# Substitutions in a nanobody designed against a hydrogenase maturation protease

The target was the hydrogenase maturation protease of Ectothiorhodospira mobilis.

Target sequence: MEPLLKVIGIGSPQGEDRLGWEAARSLEGLDRVSVVCLDRPGPSLLHALEGETAVVLLDAMETDLPPGCVRLLRAADLITGGDGLSSHELGVAGTLALGRALGSLPGRLWLIGIQGRGQGGLSERERAAAFTAVRRQVQGLLQEQATGAPPGAKARDRHADPANGQ

Starting nanobody binder, numbered sequentially along the chain: QVQLQESGGGLEQPGGSLRLSCATSGVDERPTETGWYRQAPGKQRELVATFESDGSTKYADFVEGRFTISRDNAKNTVYLQMNGLRPEDTAVYYCHAMMIDVEFGIYTAYWGQGTQVTVSS

Predicted starting complex, target first:
Amino acid sequence: MEPLLKVIGIGSPQGEDRLGWEAARSLEGLDRVSVVCLDRPGPSLLHALEGETAVVLLDAMETDLPPGCVRLLRAADLITGGDGLSSHELGVAGTLALGRALGSLPGRLWLIGIQGRGQGGLSERERAAAFTAVRRQVQGLLQEQATGAPPGAKARDRHADPANGQ
Amino acid sequence: QVQLQESGGGLEQPGGSLRLSCATSGVDERPTETGWYRQAPGKQRELVATFESDGSTKYADFVEGRFTISRDNAKNTVYLQMNGLRPEDTAVYYCHAMMIDVEFGIYTAYWGQGTQVTVSS
């Protein structure tokens, strides 16, 4: 069955923090989801995005949020900096800005950031909670893909405004 | 084409043992990581044991010293020796290998079809 959503885990294969990779692998077995991993943003990320229509990036983030917190972002918000995150806090932002300038990004592109703990990494309990939250976010996006909802559409708008049928 | 084939699953009694094997074919290079995951009904797939990219081993906390991962590089085979089996070990066990496309820096996980381990209560 052809995938509806590609998941890309970003992390370090030799580093102390593999959160993006581990989160991506926790999603193996979901129907209609394909998974790959990268060890850094840059040309590899742009190559992995080529020809894709809907992609979710999983990456660790370094913010003031509690360890294990999960935040879903649209790529457009990340590129403009309107969400308050910088390229230092999420390493993919510069690569995505380049991809947008080249016209090469998927029409539906999200990032799920996972707040790390730093030295020592997340505990197993923190990881399990974070990966459960990531899975719920991905399943929600997958459901939207299955219904054919356009980018930016909100279920609330379809429910609350029957006169907006055009 | 990379292919992984698990064997060795089955039905056991509590306290029993099983040895899982995973033969890898279609590779000219060693995986950067290889090992075992499991998935019980209604649960997410979880790590059991893996050889990491630096050659070290990693075990999930629930293993509690009962399982041992090993490999035979000449046969491209990785093993999981499972001792002291408990009913909560009942799951489908999947062999895993991470391969890199060095031209593009893309890592792909390959999985076997899984082998059922059932520990009776």

All structures and binding effects reported here were computed, and none was measured.

## Met98Tyr and Ile106Thr

In the binder's CDR3, Met98 lay against target Trp21 and Arg25, and Ile106 against target Val36, Leu38, His47 and Ala48. With Met98Tyr and Ile106Thr, the binder was predicted to bind far less tightly, and the starting design remained the parent sequence. No reliable pose emerged. Polar threonine may have suited the largely hydrophobic patch poorly, but neither substitution was tested alone.

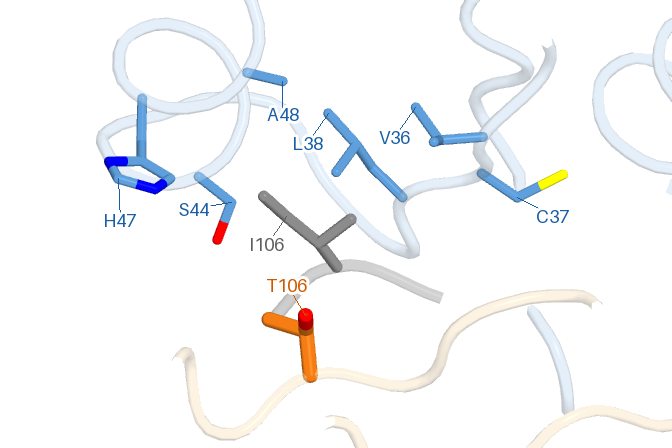
Ile106Thr overlaid on the earlier pose near target Val36, Leu38, His47 and Ala48, with the old side chain gray, the new one orange and target residues blue. Only one of the repeated predictions is pictured each time, with dashes for its possible hydrogen bonds; the text counts only contacts that most of the models share.

## Ala109Ser

Ala109 in CDR3 grazed target Glu28. Predicted binding went up with Ala109Ser, and this variant became the parent sequence. Serine made only marginal contact with target Arg25 and Glu28, so the contacts did not explain the gain.

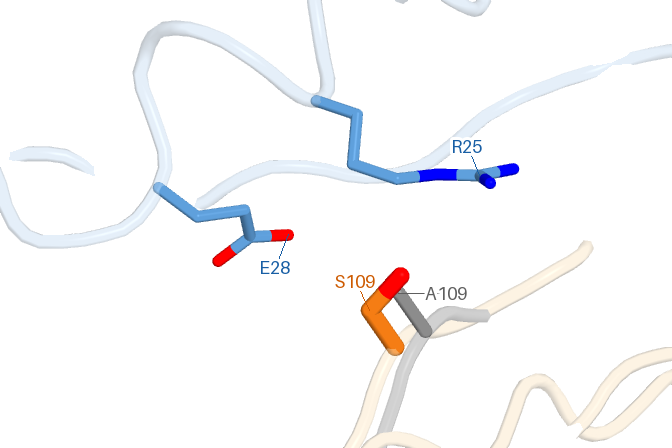
Ala109Ser near target Arg25 and Glu28.

## Tyr107Leu

Tyr107 in CDR3 contacted target Trp21 and Cys37, paired its backbone with that of Cys37, and hydrogen-bonded to target Asp39. After Tyr107Leu, the binder was expected to bind far more loosely, and the substitution was dropped. The variant could not be placed with confidence. Leucine can still form backbone hydrogen bonds, which suggested that the tyrosine side chain itself mattered.

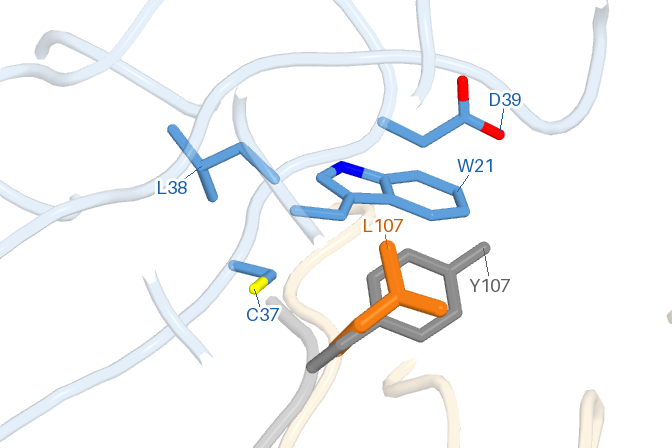
Tyr107Leu near target Trp21, Cys37, Leu38 and Asp39.

## Met98Phe and Met99Ile

In the parent sequence, Met98 touched target Trp21, while its CDR3 neighbour Met99 had no consistent contact. With Met98Phe and Met99Ile, the binder appeared to bind more tightly in the prediction, and both were carried forward.

Phe98 packed against target Trp21, Arg25 and Cys37, whereas Ile99 still made no stable contact. Binder Tyr37 and His96 engaged target Glu28, although binder Glu33 lost its salt bridge to target Arg18. Broader aromatic packing was a plausible cause, but the two substitutions were not separated.

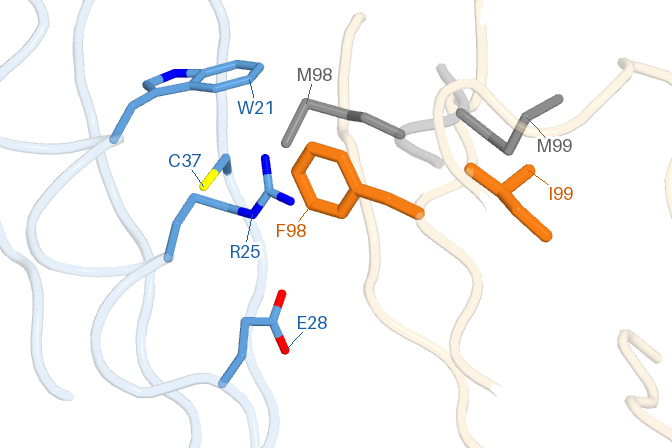
Met98Phe and Met99Ile, shown with target Trp21, Arg25, Glu28 and Cys37.

## Glu33Ser and Tyr107Thr

Glu33 in CDR1 formed a salt bridge with target Arg25, and Tyr107 lay against target Trp21 and Cys37. Computed binding fell sharply with Glu33Ser and Tyr107Thr, so the parent sequence was kept. No dependable pose was found. The pair removed both a complementary charge and an aromatic ring, and either loss could have been responsible.

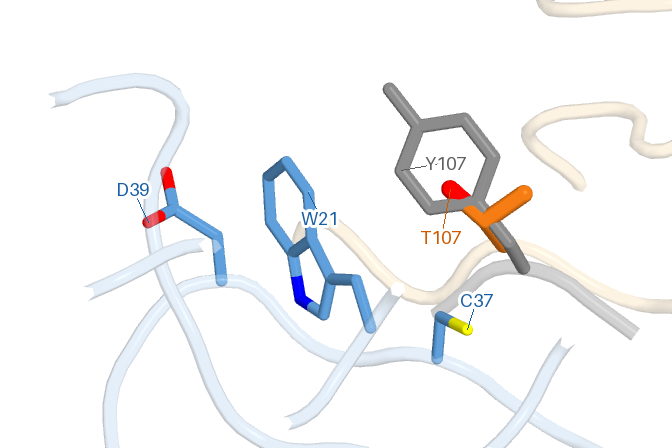
Tyr107Thr near target Trp21, Cys37 and Asp39.

## Ser109Ile

By this stage, Ser109 hydrogen-bonded to target Glu28 and paired its backbone with target Val35. After Ser109Ile, the binder was predicted to bind much more loosely, and serine was retained. Isoleucine touched both residues but made neither hydrogen bond. A branched, nonpolar side chain probably fitted poorly between the carboxylate and the target strand.

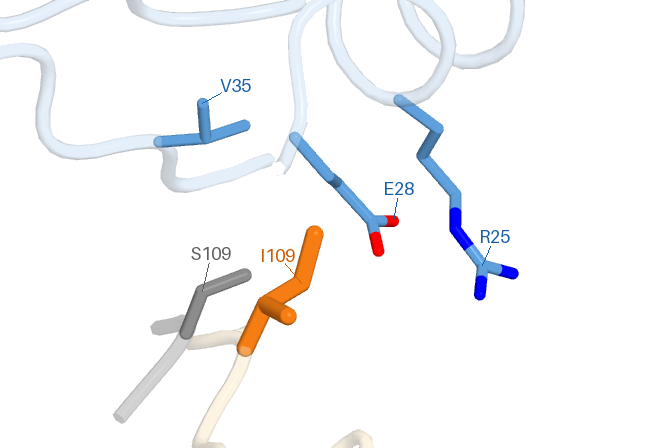
Ser109Ile near target Arg25, Glu28 and Val35.

## Phe104Thr and Ser109Trp

Phe104 in CDR3 rested on target His47 and hydrogen-bonded through its backbone to target Ser44, while Ser109 engaged target Glu28 and Val35. With Phe104Thr and Ser109Trp, the modelled binder appeared to bind far less tightly, and neither was kept. Its placement was uncertain. Crowding at 109 or loss of the ring at 104 may have contributed.

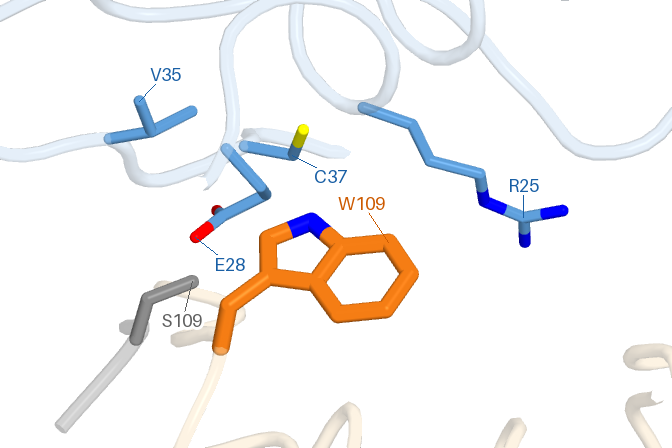
Ser109Trp near target Arg25, Glu28, Val35 and Cys37.

## Glu33Asp

Glu33 had a single salt-bridge partner, target Arg25. Predicted binding rose with Glu33Asp, which entered the parent sequence.

Asp33 bridged both target Arg18 and Arg25 and touched target Trp21. Binder Thr32 also reached Trp21, and binder Tyr37 and Thr50 gained hydrogen bonds to the backbone and side chain of Arg25, respectively, although Ser109 lost its backbone pairing with target Val35. The shorter acid may have let CDR1 settle closer while preserving its charge.

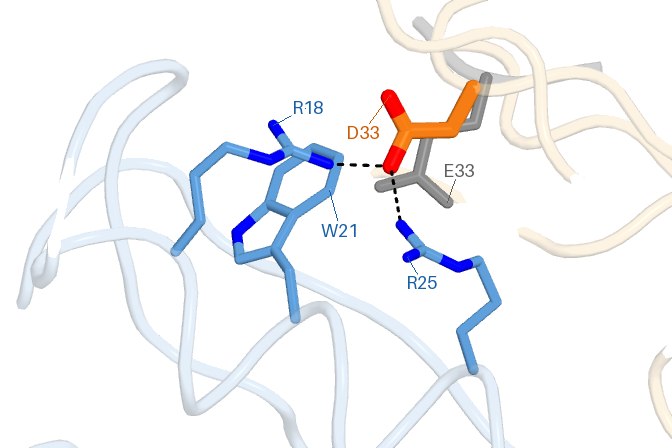
Glu33Asp near target Arg18, Trp21 and Arg25, with the old binder overlaid on the new pose.

## Lys58Glu and Phe104Tyr

Lys58 in CDR2 only brushed target Glu22, Arg25 and Arg127, and Phe104 contacted target Ser44 and His47. After Lys58Glu and Phe104Tyr, the binder was expected to bind far more loosely, leaving the parent sequence unchanged. Tyr104 preserved the phenylalanine's contacts. Glu58 formed a salt bridge with Arg127 but also approached Glu22, where repulsion may have offset that gain.

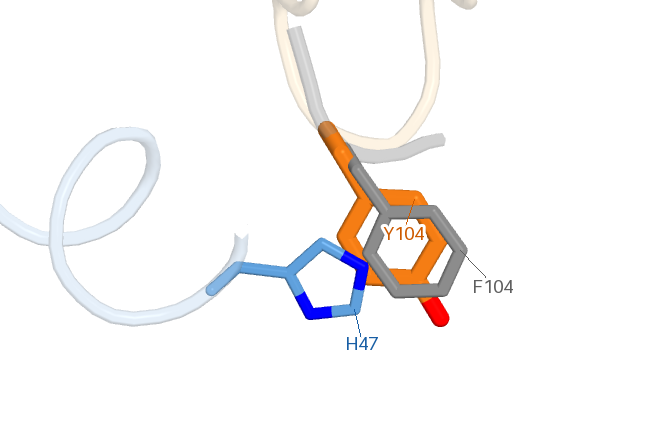
Phe104Tyr beside target His47.

## Phe104Tyr

The ring of Phe104 lay on target His47. With Phe104Tyr alone, the binder was predicted to bind less tightly, and phenylalanine stayed. Contacts at this position were unchanged and gave no clear reason for the decline. It was smaller than in the preceding variant, suggesting that Lys58Glu had carried an additional cost.

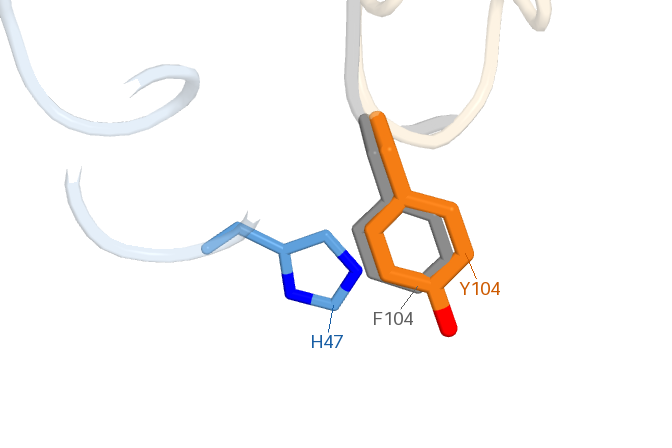
Phe104Tyr as a single substitution, beside target His47.

## Tyr107Pro

Tyr107 packed against target Trp21 and Cys37 and paired with the Cys37 backbone. Computed binding dropped steeply with Tyr107Pro, which was discarded. Proline touched Trp21, Cys37 and target Leu38, but the backbone hydrogen bond disappeared and the binder shifted. Lacking both an amide hydrogen and an aromatic ring, proline probably could not anchor the loop to the target strand.

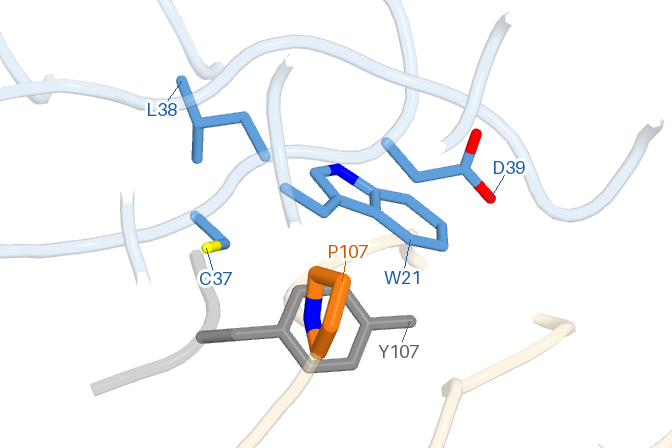
Tyr107Pro near target Trp21, Cys37, Leu38 and Asp39.

## Thr32Glu

Thr32 in CDR1 sat against target Trp21. After Thr32Glu, the binder was predicted to bind more loosely, so threonine was kept. Glu32 found no lasting partner, and the adjacent Asp33 lost target Arg18 and Trp21. The longer side chain may have disturbed the close fit of CDR1.

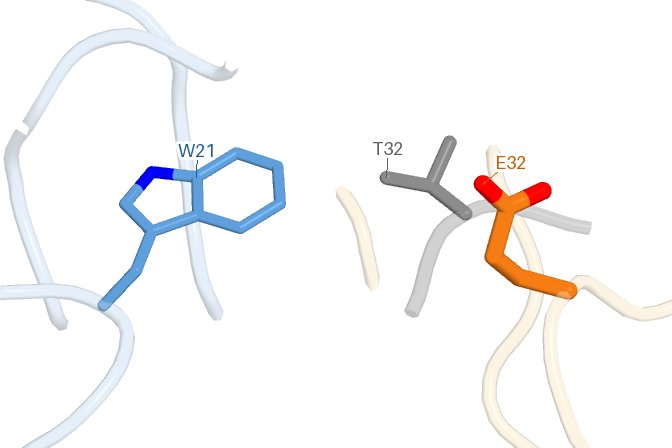
Thr32Glu, shown with target Trp21.

## Glu52Phe

Glu52 in CDR2 formed salt bridges with target Arg18 and Arg25, despite lying near target Glu22. With Glu52Phe, the binder appeared to bind less tightly in the model, and the parent sequence stood. Phe52 made no consistent contact, and binder Asp33 also lost Arg18. Attraction to the two arginines had apparently outweighed any repulsion from Glu22.

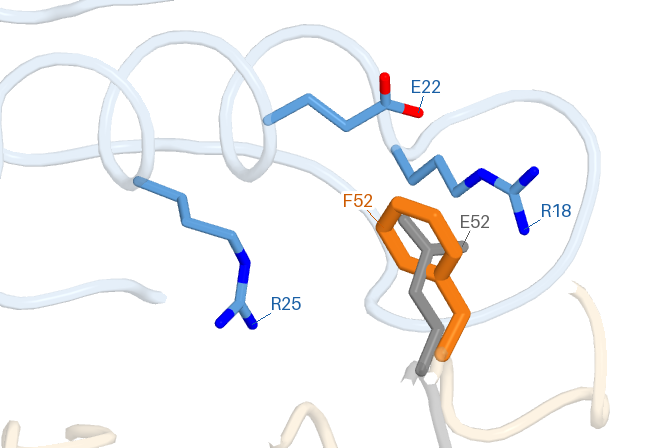
Glu52Phe near target Arg18, Glu22 and Arg25.

## Thr32Tyr and Phe104Glu

Thr32 touched target Trp21, and Phe104 touched target His47. Predicted binding went down markedly with Thr32Tyr and Phe104Glu, and both were dropped. Tyr32 had no stable contact, while Glu104 kept the backbone hydrogen bond to target Ser44 but lost His47. Packing was thus lost at two sites, whose separate contributions were unresolved.

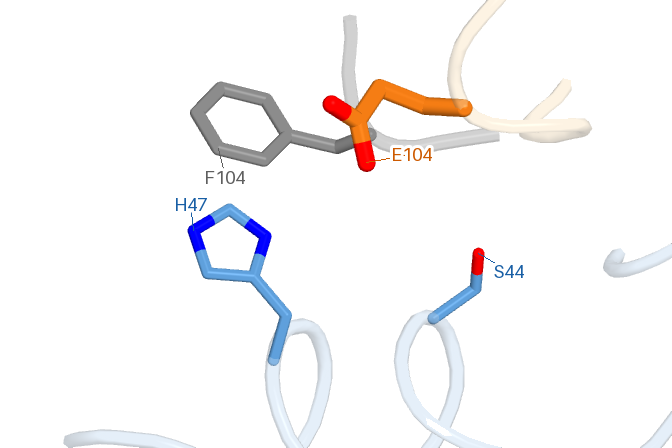
Phe104Glu near target Ser44 and His47.

## Asp33Trp and Thr108Trp

Asp33 bridged target Arg18 and Arg25 and touched target Trp21, whereas Thr108 in CDR3 had no regular partner. After Asp33Trp and Thr108Trp, the binder was expected to bind much more loosely, and neither was adopted. Trp33 lay against Trp21 and Arg25, and Trp108 reached target Val36, but the pose moved. The added packing apparently did not compensate for the lost salt bridges or the extra bulk.

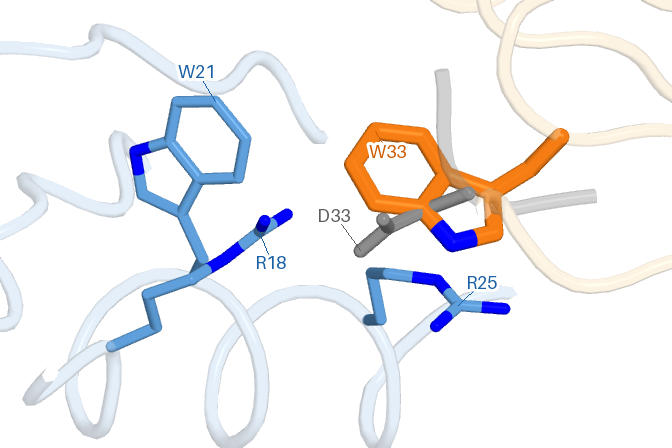
Asp33Trp near target Arg18, Trp21 and Arg25.

## Glu52Tyr

Glu52 paired its charge with target Arg18 and Arg25. With Glu52Tyr, the binder was predicted to bind far less tightly, and glutamate was retained. Tyr52 leaned on Arg18 but could form neither salt bridge. Binder Asp54 replaced Asp33 as a partner of Arg18. As with phenylalanine, the missing negative charge was the likely cause.

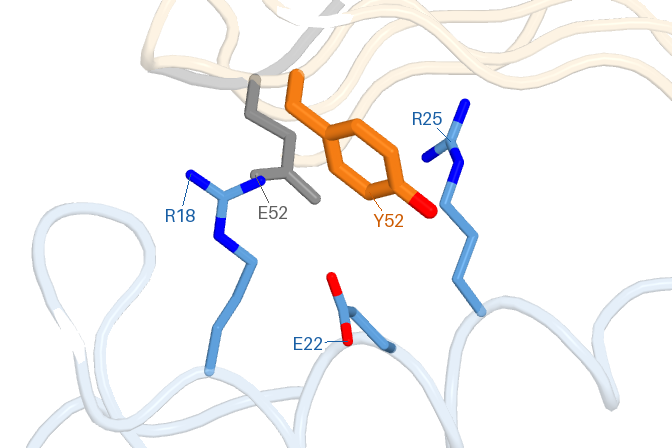
Glu52Tyr near target Arg18, Glu22 and Arg25.

## Gly105Thr

Gly105 in CDR3 lightly touched target Cys37, Leu38 and Ser44. Modelled binding fell substantially with Gly105Thr, so glycine stayed. Threonine only grazed Cys37 and Leu38, while binder Thr32 and Asp33 lost target Trp21, and Asp33 lost target Arg18. Local contacts explained little, although the loop may have needed a backbone conformation that favors glycine.

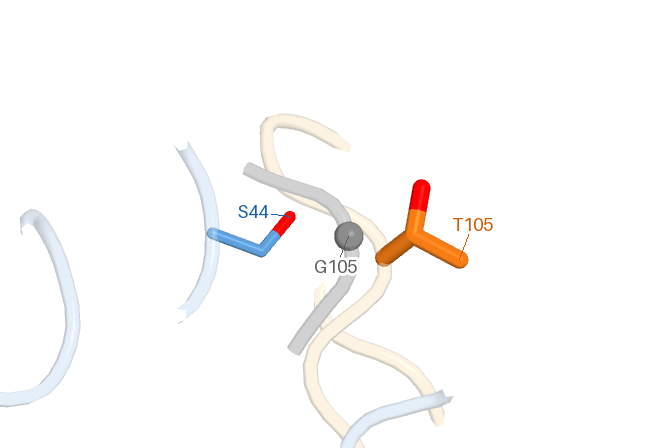
Gly105Thr near target Ser44.

## Glu52Phe and Phe104Tyr

Glu52 bridged target Arg18 and Arg25, and Phe104 contacted target Ser44 and His47. After Glu52Phe and Phe104Tyr together, the binder was expected to bind far more loosely, and the parent sequence was kept. Phe52 touched Arg18 and target Glu22 without the salt bridges, while Tyr104 retained the old contacts. The decline exceeded that of either substitution alone, suggesting that their costs accumulated.

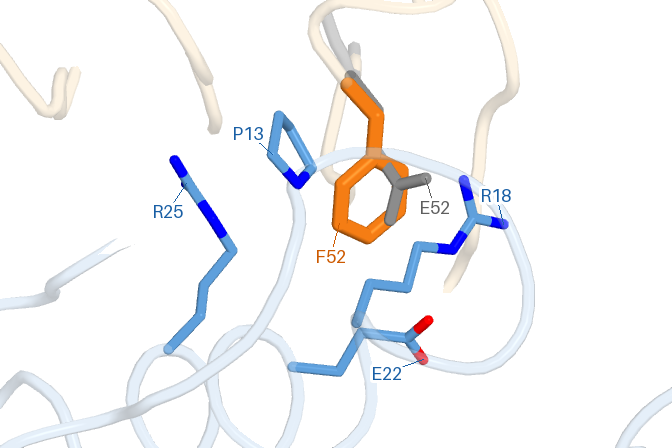
Glu52Phe near target Pro13, Arg18, Glu22 and Arg25.

## Final design and target preferences

The best design carried Glu33Asp, Met98Phe, Met99Ile and Ala109Ser. It was predicted to bind far more tightly than the starting design, with moderate confidence in the modelled interface.

Final sequence: QVQLQESGGGLEQPGGSLRLSCATSGVDERPTDTGWYRQAPGKQRELVATFESDGSTKYADFVEGRFTISRDNAKNTVYLQMNGLRPEDTAVYYCHAFIIDVEFGIYTSYWGQGTQVTVSS

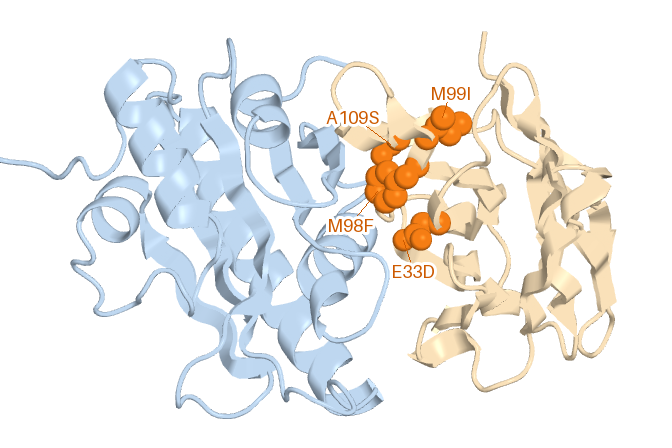
The final complex, with the target pale blue, the binder pale orange and side chains that differ from the start as orange spheres.

The predictions favored acidic binder residues facing target Arg18 and Arg25, namely a short aspartate at 33 and glutamate at 52, with a compact threonine at 32 against target Trp21.

In CDR3, they favored Tyr107 against target Trp21 and Cys37, with its backbone paired to the target strand, along with phenylalanine at 104 on target His47 and glycine at 105. Position 109 suited a small hydroxyl side chain near target Glu28 and Val35. Binder Phe98, beside target Trp21, and Ile106, on the patch around target Val36 and Leu38, supplied hydrophobic packing, although neither position was varied alone.

The predictions disfavored aromatic replacements for the two acids, longer side chains at 32, bulk at 109, and even conservative changes such as tyrosine at 104. Glutamate at 58, near target Glu22, also appeared unfavorable, and every variant that replaced Tyr107 was predicted to bind far more weakly.